Replacements in a minibinder against a nuclear transport factor 2 family protein

The surface that the binder covers combines hydrophobic side chains from strands, loops and a short helix with scattered charged groups. It belongs to a nuclear transport factor 2 family protein from Oscillatoriales, and the 67-residue minibinder lays two helices across it. Every structure and binding outcome described here is a computational prediction, not a measurement.

Target sequence: MTSQTLSNSTETILEFADLEEETVRRYFETMNGERFRDTAALFCEDGVLEAPLEETAVGPEAIATYLQAEAKGMTLQPKDVRIEPLEGDRLLVQVLGRVKTSLFSVNVGWQFVLNADRKIAVTTVRLLASPQEMLNLRPFTKYHQNRD

Starting binder sequence: SGLTEEEIQYQALLYFRGLNRLGNKVEENKDSMTEEELQEGYDQIDQLFDDFDKFVEENVEPYIAAQ

Predicted structure:
């Protein structure tokens, strides 16, 4: 009997370095290498990237195009992972970490739904900065400070 | 202003996307830019940070205070 109610007993927080799930590791590897066609190939044919600002890309071709336009210059720094089995031999993987660019750094959450074949059905990317955390992001820039 | 938390996060994302696009534009083209064009790019980035700082002061600080 496959347990479909293990969420209270199977959800643990792991450091990303200890994650053994191969698809999610490759997502971050390929994103950080700016190999966006390889990232897109991790998705199933009707797979969905739900990016910030309600921007949605469906299917590997659209996903690669979106990432090539918007994800350049980003270093993804995953830190914590939660893994939960879902019905139908699927997997929910939630990653907490940061995204760093040359100009700023923000806390970000990634949610992955993996199919039984471990292709990505959905990746959802969201900003984790609360209003309070936004106070900590202002007004620090190297360009702003260099004008002093 | 009476922005909701969701509206605040949406606006912050607009600033972050703009900063990333501007930063990439400058980095990708800096070898073909004049010094004046580079300074204009840096001034645009600085302006966007100033706009974000003002957005936080005008919308985010009052939101937090009202909680």
């Amino acid at each position: 009997m496959t347990s479909q109610t293990l969420s209270n007993s199977t959800e643990t927080i792991l450091e990303f370095a200890d994650l053994e799930e191969e698809t999610v590791r490759r997502y971050f590897e390929t994103m950080n290498g700016e190999r966006f066609r390889d990232t897109a190939a991790l998705f199933c044919e009707d797979g969905v990237l739900e990016a910030p600002l309600e921007e949605t890309a469906v299917g590997p071709e659209a996903i690669a195009t979106y990432l090539q336009a918007e994800a350049k210059g980003m270093t993804l720094q995953p830190k914590d992972v939660r893994i939960e089995p879902l019905e139908g031999d699927r997997l929910l993987v939630q990653v907490l970490g940061r995204v760093k660019t040359s100009l700023f750094s923000v806390n970000v959450g990634w949610q992955f739904v993996l199919n039984a074949d471990r292709k990505i059905a959905v990746t959802t990317v969201r900003l984790l900065a609360s209003p309070q955390e936004m106070l900590n992001l202002r007004p620090f820039t190297k360009y702003h400070q260099n004008r002093d | 202003s009476g922005l909701t938390e969701e509206e605040i996060q949406y606006q912050a994302l607009l600033y972050f996307r703009g900063l990333n696009r501007l930063g990439n534009k400058v980095e990708e083209n800096k070898d073909s830019m004049t010094e004046e064009e580079l300074q204009e790019g840096y001034d645009q980035i600085d302006q966007l940070f100033d706009d974000f700082d003002k957005f936080v002061e005008e919308n985010v600080e009052p939101y937090i205070a009202a909680q």

The binder's first helix runs past the target's Met134, Leu53, Phe104 and Glu70, while its second lies along target residues from Pro131 to Arg147. Each mutant is made from, and compared with, the working design, meaning the best design so far.

For the F49Q mutant, the predicted result is parity with the working design. Binder Phe49, in the second helix, rests on the target's Leu103 and Thr141, whereas glutamine meets Phe140 instead. The salt bridge from binder Asp53 to target Arg138 also disappears. The aromatic ring seems dispensable, but the replacement is not kept.

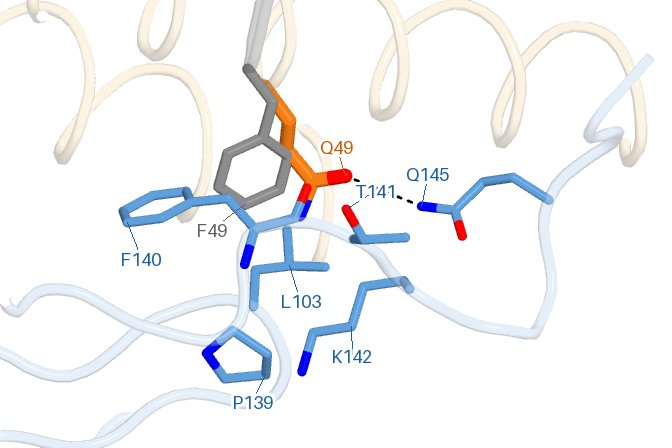
F49Q near the target's Leu103, Phe140 and Thr141, with the old side chain gray, the new one orange and target residues blue. The close-ups each come from a single predicted structure, whose polar contacts are dashed; the text counts only contacts that most of the models share.

The mutant carrying F16I and I64N looks, in the prediction, like a worse binder than the working design. In the first helix, Phe16 lies against the target's Phe104, Val106, Leu127 and Leu137, and isoleucine loses Val106. Near the end of the second helix, Asn64 gives up isoleucine's contact with target Leu135 but hydrogen-bonds to Gln132 and the Pro131 backbone. Either replacement could be responsible, and neither is retained.

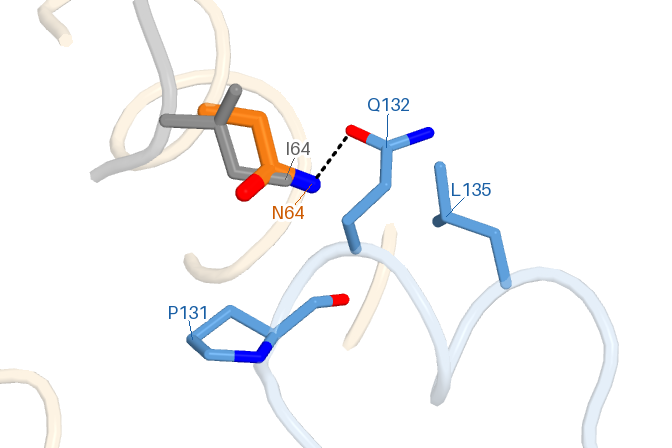
I64N with the target's Pro131, Gln132 and Leu135.

The computed effect of I8P is unfavorable for binding. Proline still touches target Met134, as isoleucine does, but the binder's Glu5 and Ala12 lose their contacts with Pro131 and Met134, respectively. Lacking an amide hydrogen, proline probably disturbs the start of the first helix.

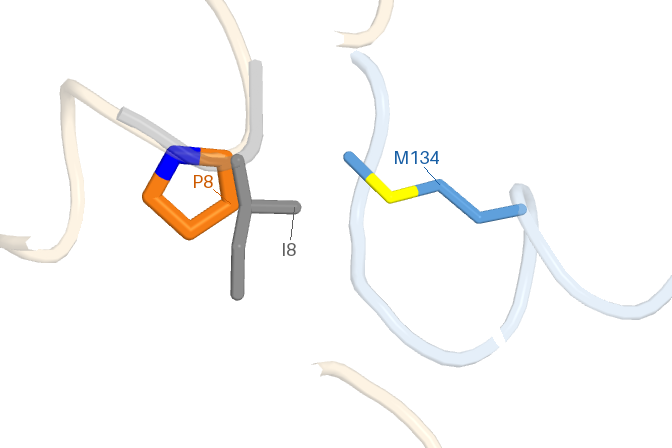
I8P beside the target's Met134.

In silico, F16V should lower affinity for the target considerably. Valine keeps the target's Phe104 and Leu127 but reaches neither Val106 nor Leu137. The smaller side chain probably leaves this hydrophobic site underfilled.

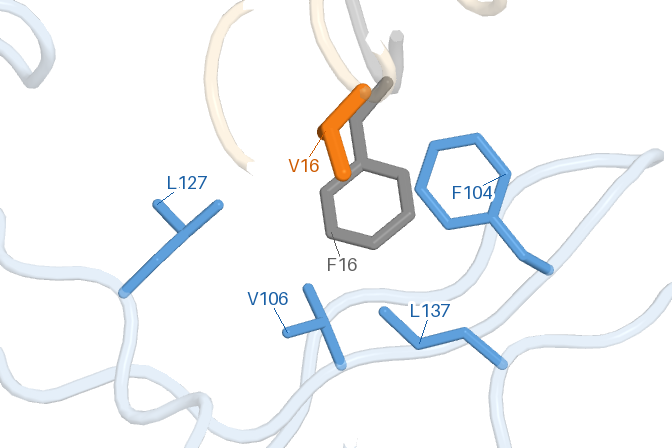
F16V among the target's Phe104, Val106, Leu127 and Leu137.

Together, A12V and Y63P are predicted to leave binding about as it is. Valine sits against target Met134 just as alanine does, while Pro63 loses tyrosine's contact with target Pro131 and only grazes Leu135. A proline so near the binder's end may have little helix left to disrupt. The working design is unchanged.

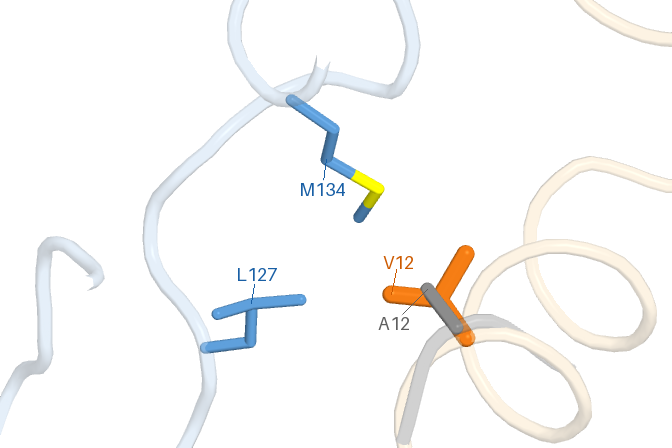
A12V near the target's Leu127 and Met134.

When F16I is examined alone, the predicted result is a large loss relative to the working design. Isoleucine here holds only the target's Phe104 and Leu127, as valine does. This replacement is thus enough to harm the modelled interface, and the site appears to need the reach of a ring. Branching close to the backbone also makes both substitutes less suited to a helix.

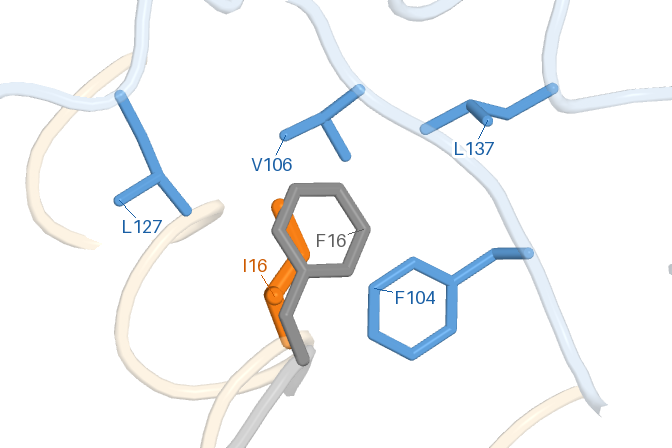
F16I among the target's Phe104, Val106, Leu127 and Leu137.

The F49L mutant looks like neither a better nor a worse binder in the model, and is set aside. Leucine, like glutamine, trades the target's Leu103 and Thr141 for Phe140. The binder's Asp53 and Glu61 both lose their salt bridges to target Arg138, suggesting that these pairings are not essential in this pose.

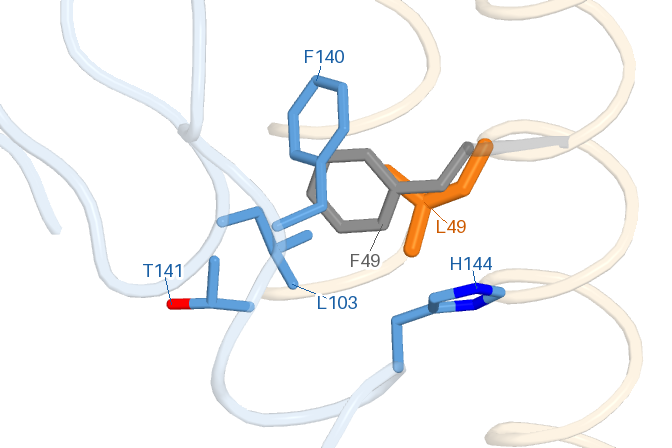
F49L near the target's Leu103, Phe140 and Thr141.

The combined effect of N20Q and E57Q is computed to be neutral for binding. Binder Asn20 hydrogen-bonds to the target backbone at Glu70 and Lys72 and touches Phe104. The longer glutamine keeps the Lys72 bond and leans on Met74, so either amide seems to serve. Binder position 57 goes from no stable contact to merely brushing target Arg138. Neither replacement is carried forward.

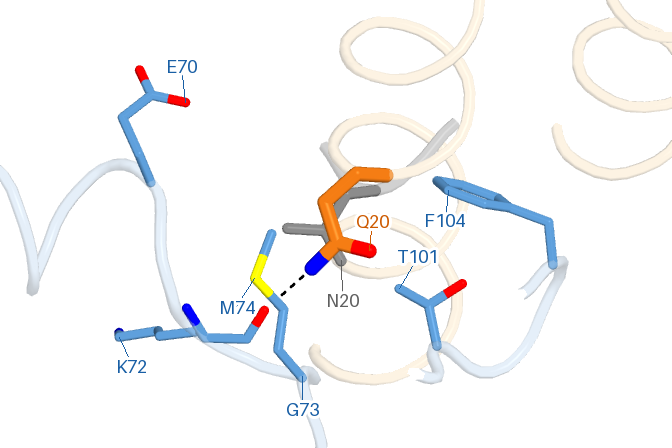
N20Q near the target's Glu70, Lys72, Met74 and Phe104.

In silico, D53E should not appreciably alter affinity. Glutamate preserves the negative charge but makes only glancing contact with target Arg138, where aspartate forms a salt bridge. Binder Phe49 picks up target Phe140, which may compensate. Aspartate stays.

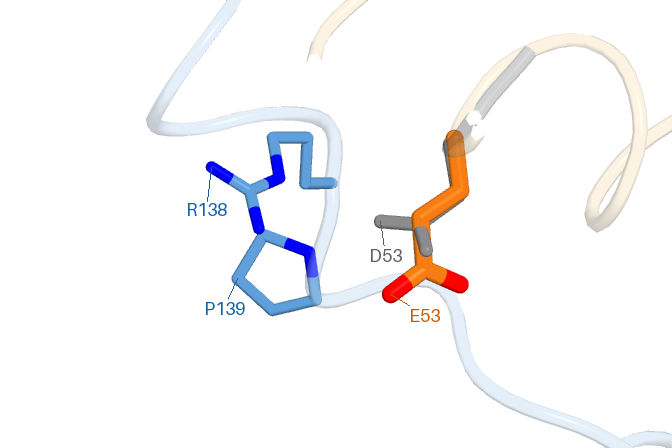
D53E beside the target's Arg138 and Pro139.

Combining R17Q with I64F is predicted to weaken binding greatly. Gln17, in the first helix, still lies against target Leu53, but arginine's salt bridge to Glu55 becomes a hydrogen bond. Phe64 meets the same target residues as isoleucine: Pro131, Gln132 and Leu135. The lost charge is a plausible cause, although the added bulk cannot be excluded.

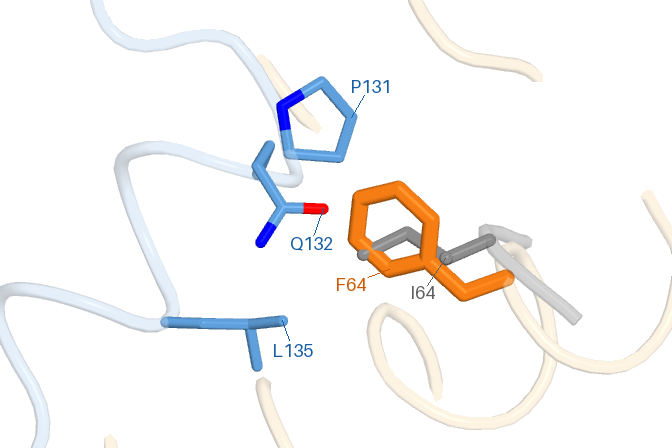
I64F with the target's Pro131, Gln132 and Leu135.

For the D43A mutant, the computed result is parity, so the working design stands. Binder Asp43, early in the second helix, forms a salt bridge with target Arg147, whereas alanine makes no lasting contact. This peripheral pair probably contributes little, as is common for salt bridges exposed to water.

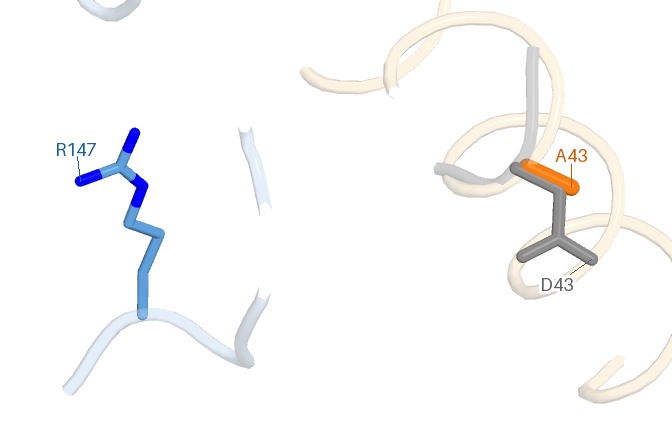
D43A near the target's Arg147.

The mutant with Q9E and E28Y looks like a poorer binder in the prediction. Gln9 hydrogen-bonds to the backbone of target Ala129, while glutamate, which cannot donate such a bond, simply rests against Ala129 and Ser130. At the other end of the first helix, Tyr28 exchanges a salt bridge with target Lys72 for packing against it and a hydrogen bond to the Gly73 backbone. Either lost interaction could matter.

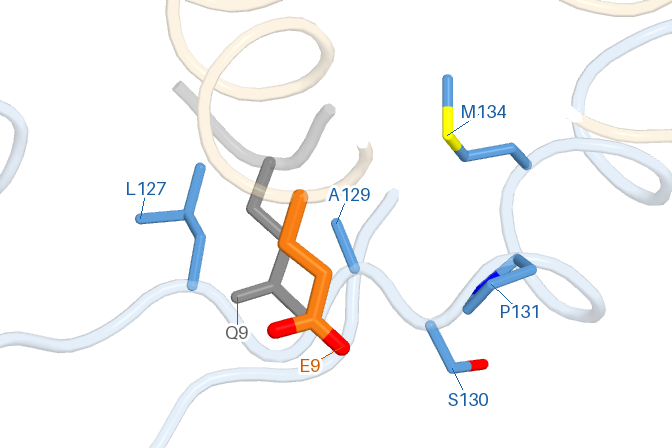
Q9E near the target's Ala129, Ser130 and Met134.

The modelled effect of F52I is neutral for binding. Binder Phe52 lies against target Arg138, whereas isoleucine only skims Met134, Leu137 and Thr141. Binder Phe55 gains contact with Met134, perhaps offsetting the lost ring. The replacement is not adopted.

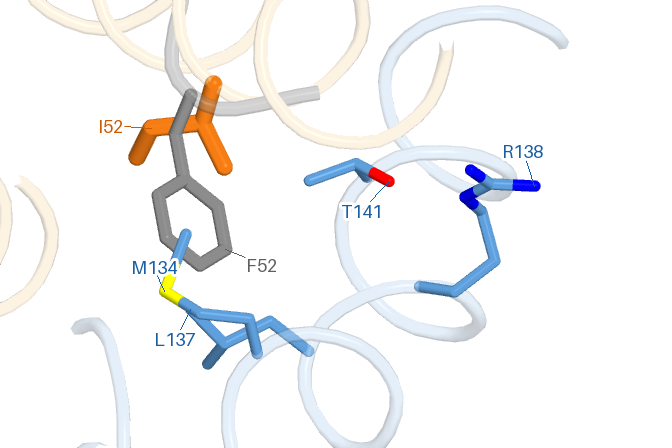
F52I near the target's Met134, Leu137, Arg138 and Thr141.

In silico, R21H should raise affinity for the target. Histidine hydrogen-bonds to target Glu70 in place of arginine's salt bridge, and binder Arg17, one helical turn away, now pairs with that glutamate. Binder Asn20 loses its bond to the Glu70 backbone. Removing one of two neighboring positive charges may let the other engage the target better. R21H enters the working design.

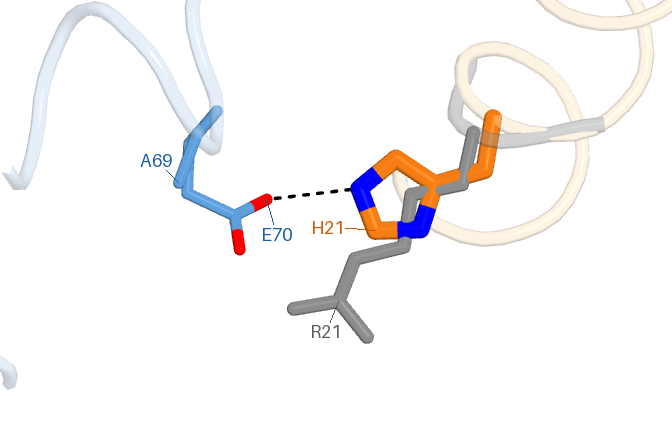
R21H beside the target's Ala69 and Glu70.

L13A and I64R together are predicted to strengthen binding further. Binder Leu13 touches the target's Pro52, Leu53 and Leu127, and alanine retains only Leu53. Arg64 keeps target Pro131, leaves Leu135 and hydrogen-bonds to Gln132. Elsewhere, binder Phe16 gains target Ala129, and binder Asp50 forms a salt bridge with Arg138. The smaller residue may let the first helix settle, and arginine may suit a partly polar edge, but their contributions cannot be separated. Both are carried forward.

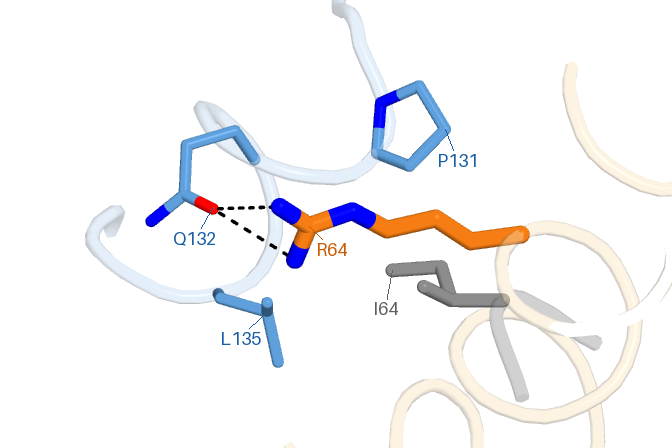
I64R with the target's Pro131, Gln132 and Leu135.

For the mutant combining A13M and R64F, the predicted result is a loss relative to the working design. Methionine restores contact with the target's Pro52 and Leu127, while phenylalanine regains Leu135 but forfeits the hydrogen bond to Gln132. More hydrophobic contact thus need not help. Both mutants containing Phe64 fare worse, although neither isolates it.

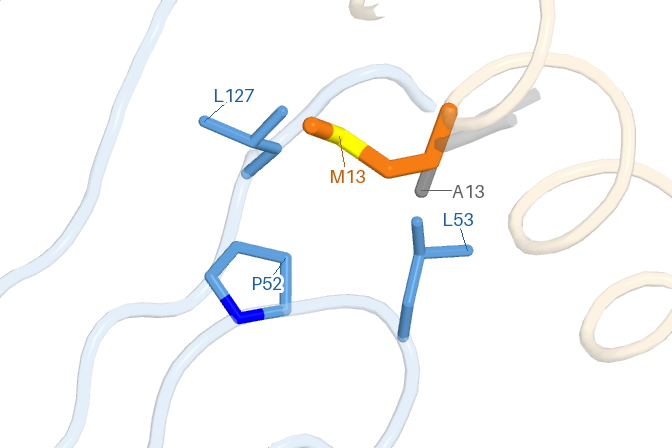
A13M near the target's Pro52, Leu53 and Leu127.

The D53A mutant looks, in the model, like a far worse binder. Alanine loses the salt bridge with target Arg138 and touches Leu135 instead. The whole binder shifts, and its Gln9 loses the hydrogen bond to target Ala129. Since earlier mutants lose this salt bridge without penalty, the bridge alone does not explain the result. Those all keep an acid at position 53, so the charge may help hold the pose, or it may matter more in the present working design.

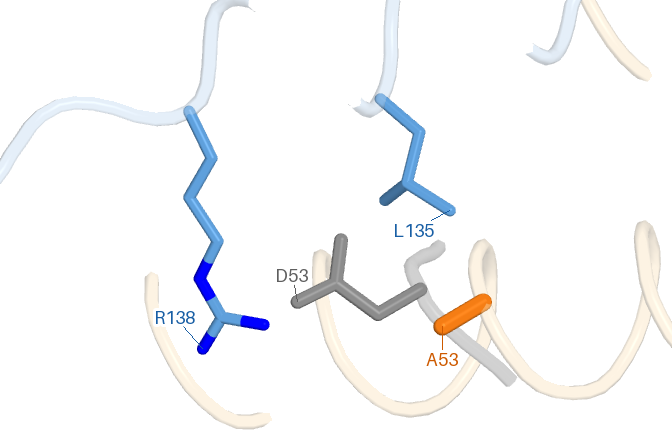
D53A near the target's Leu135 and Arg138.

The best design overall carries L13A, R21H and I64R. It is predicted to bind better than the starting design, with a confidently modelled interface.

Final binder sequence: SGLTEEEIQYQAALYFRGLNHLGNKVEENKDSMTEEELQEGYDQIDQLFDDFDKFVEENVEPYRAAQ

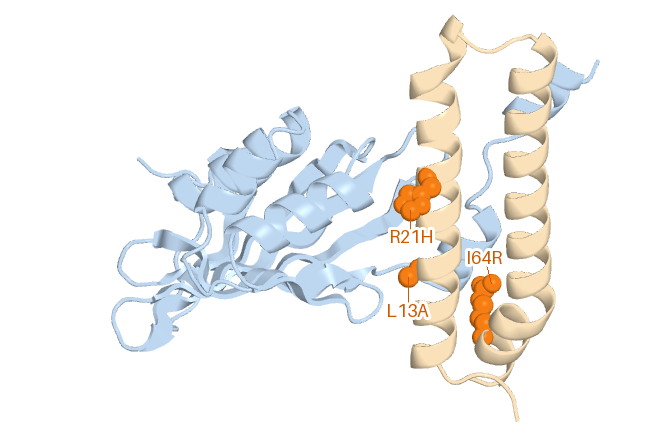
The final complex, with the target pale blue, the binder pale orange and side chains that differ from the start shown as orange spheres.

Against this target, the predictions favor a large aromatic residue at binder position 16, filling the site formed by the target's Phe104, Val106, Leu127 and Leu137, and an acid at binder position 53, near target Arg138. They favor histidine over arginine at position 21, with binder Arg17 pairing with the target's Glu55 and Glu70. Alanine at 13 and arginine at 64 are favored as a pair. Less certainly, binder Gln9 is worth keeping for its hydrogen bond to the target backbone. Positions 43, 49 and 52 tolerate the replacements tried. The predictions count against smaller branched side chains at 16, proline at 8, alanine at 53, and large hydrophobic residues at 13 and 64 together.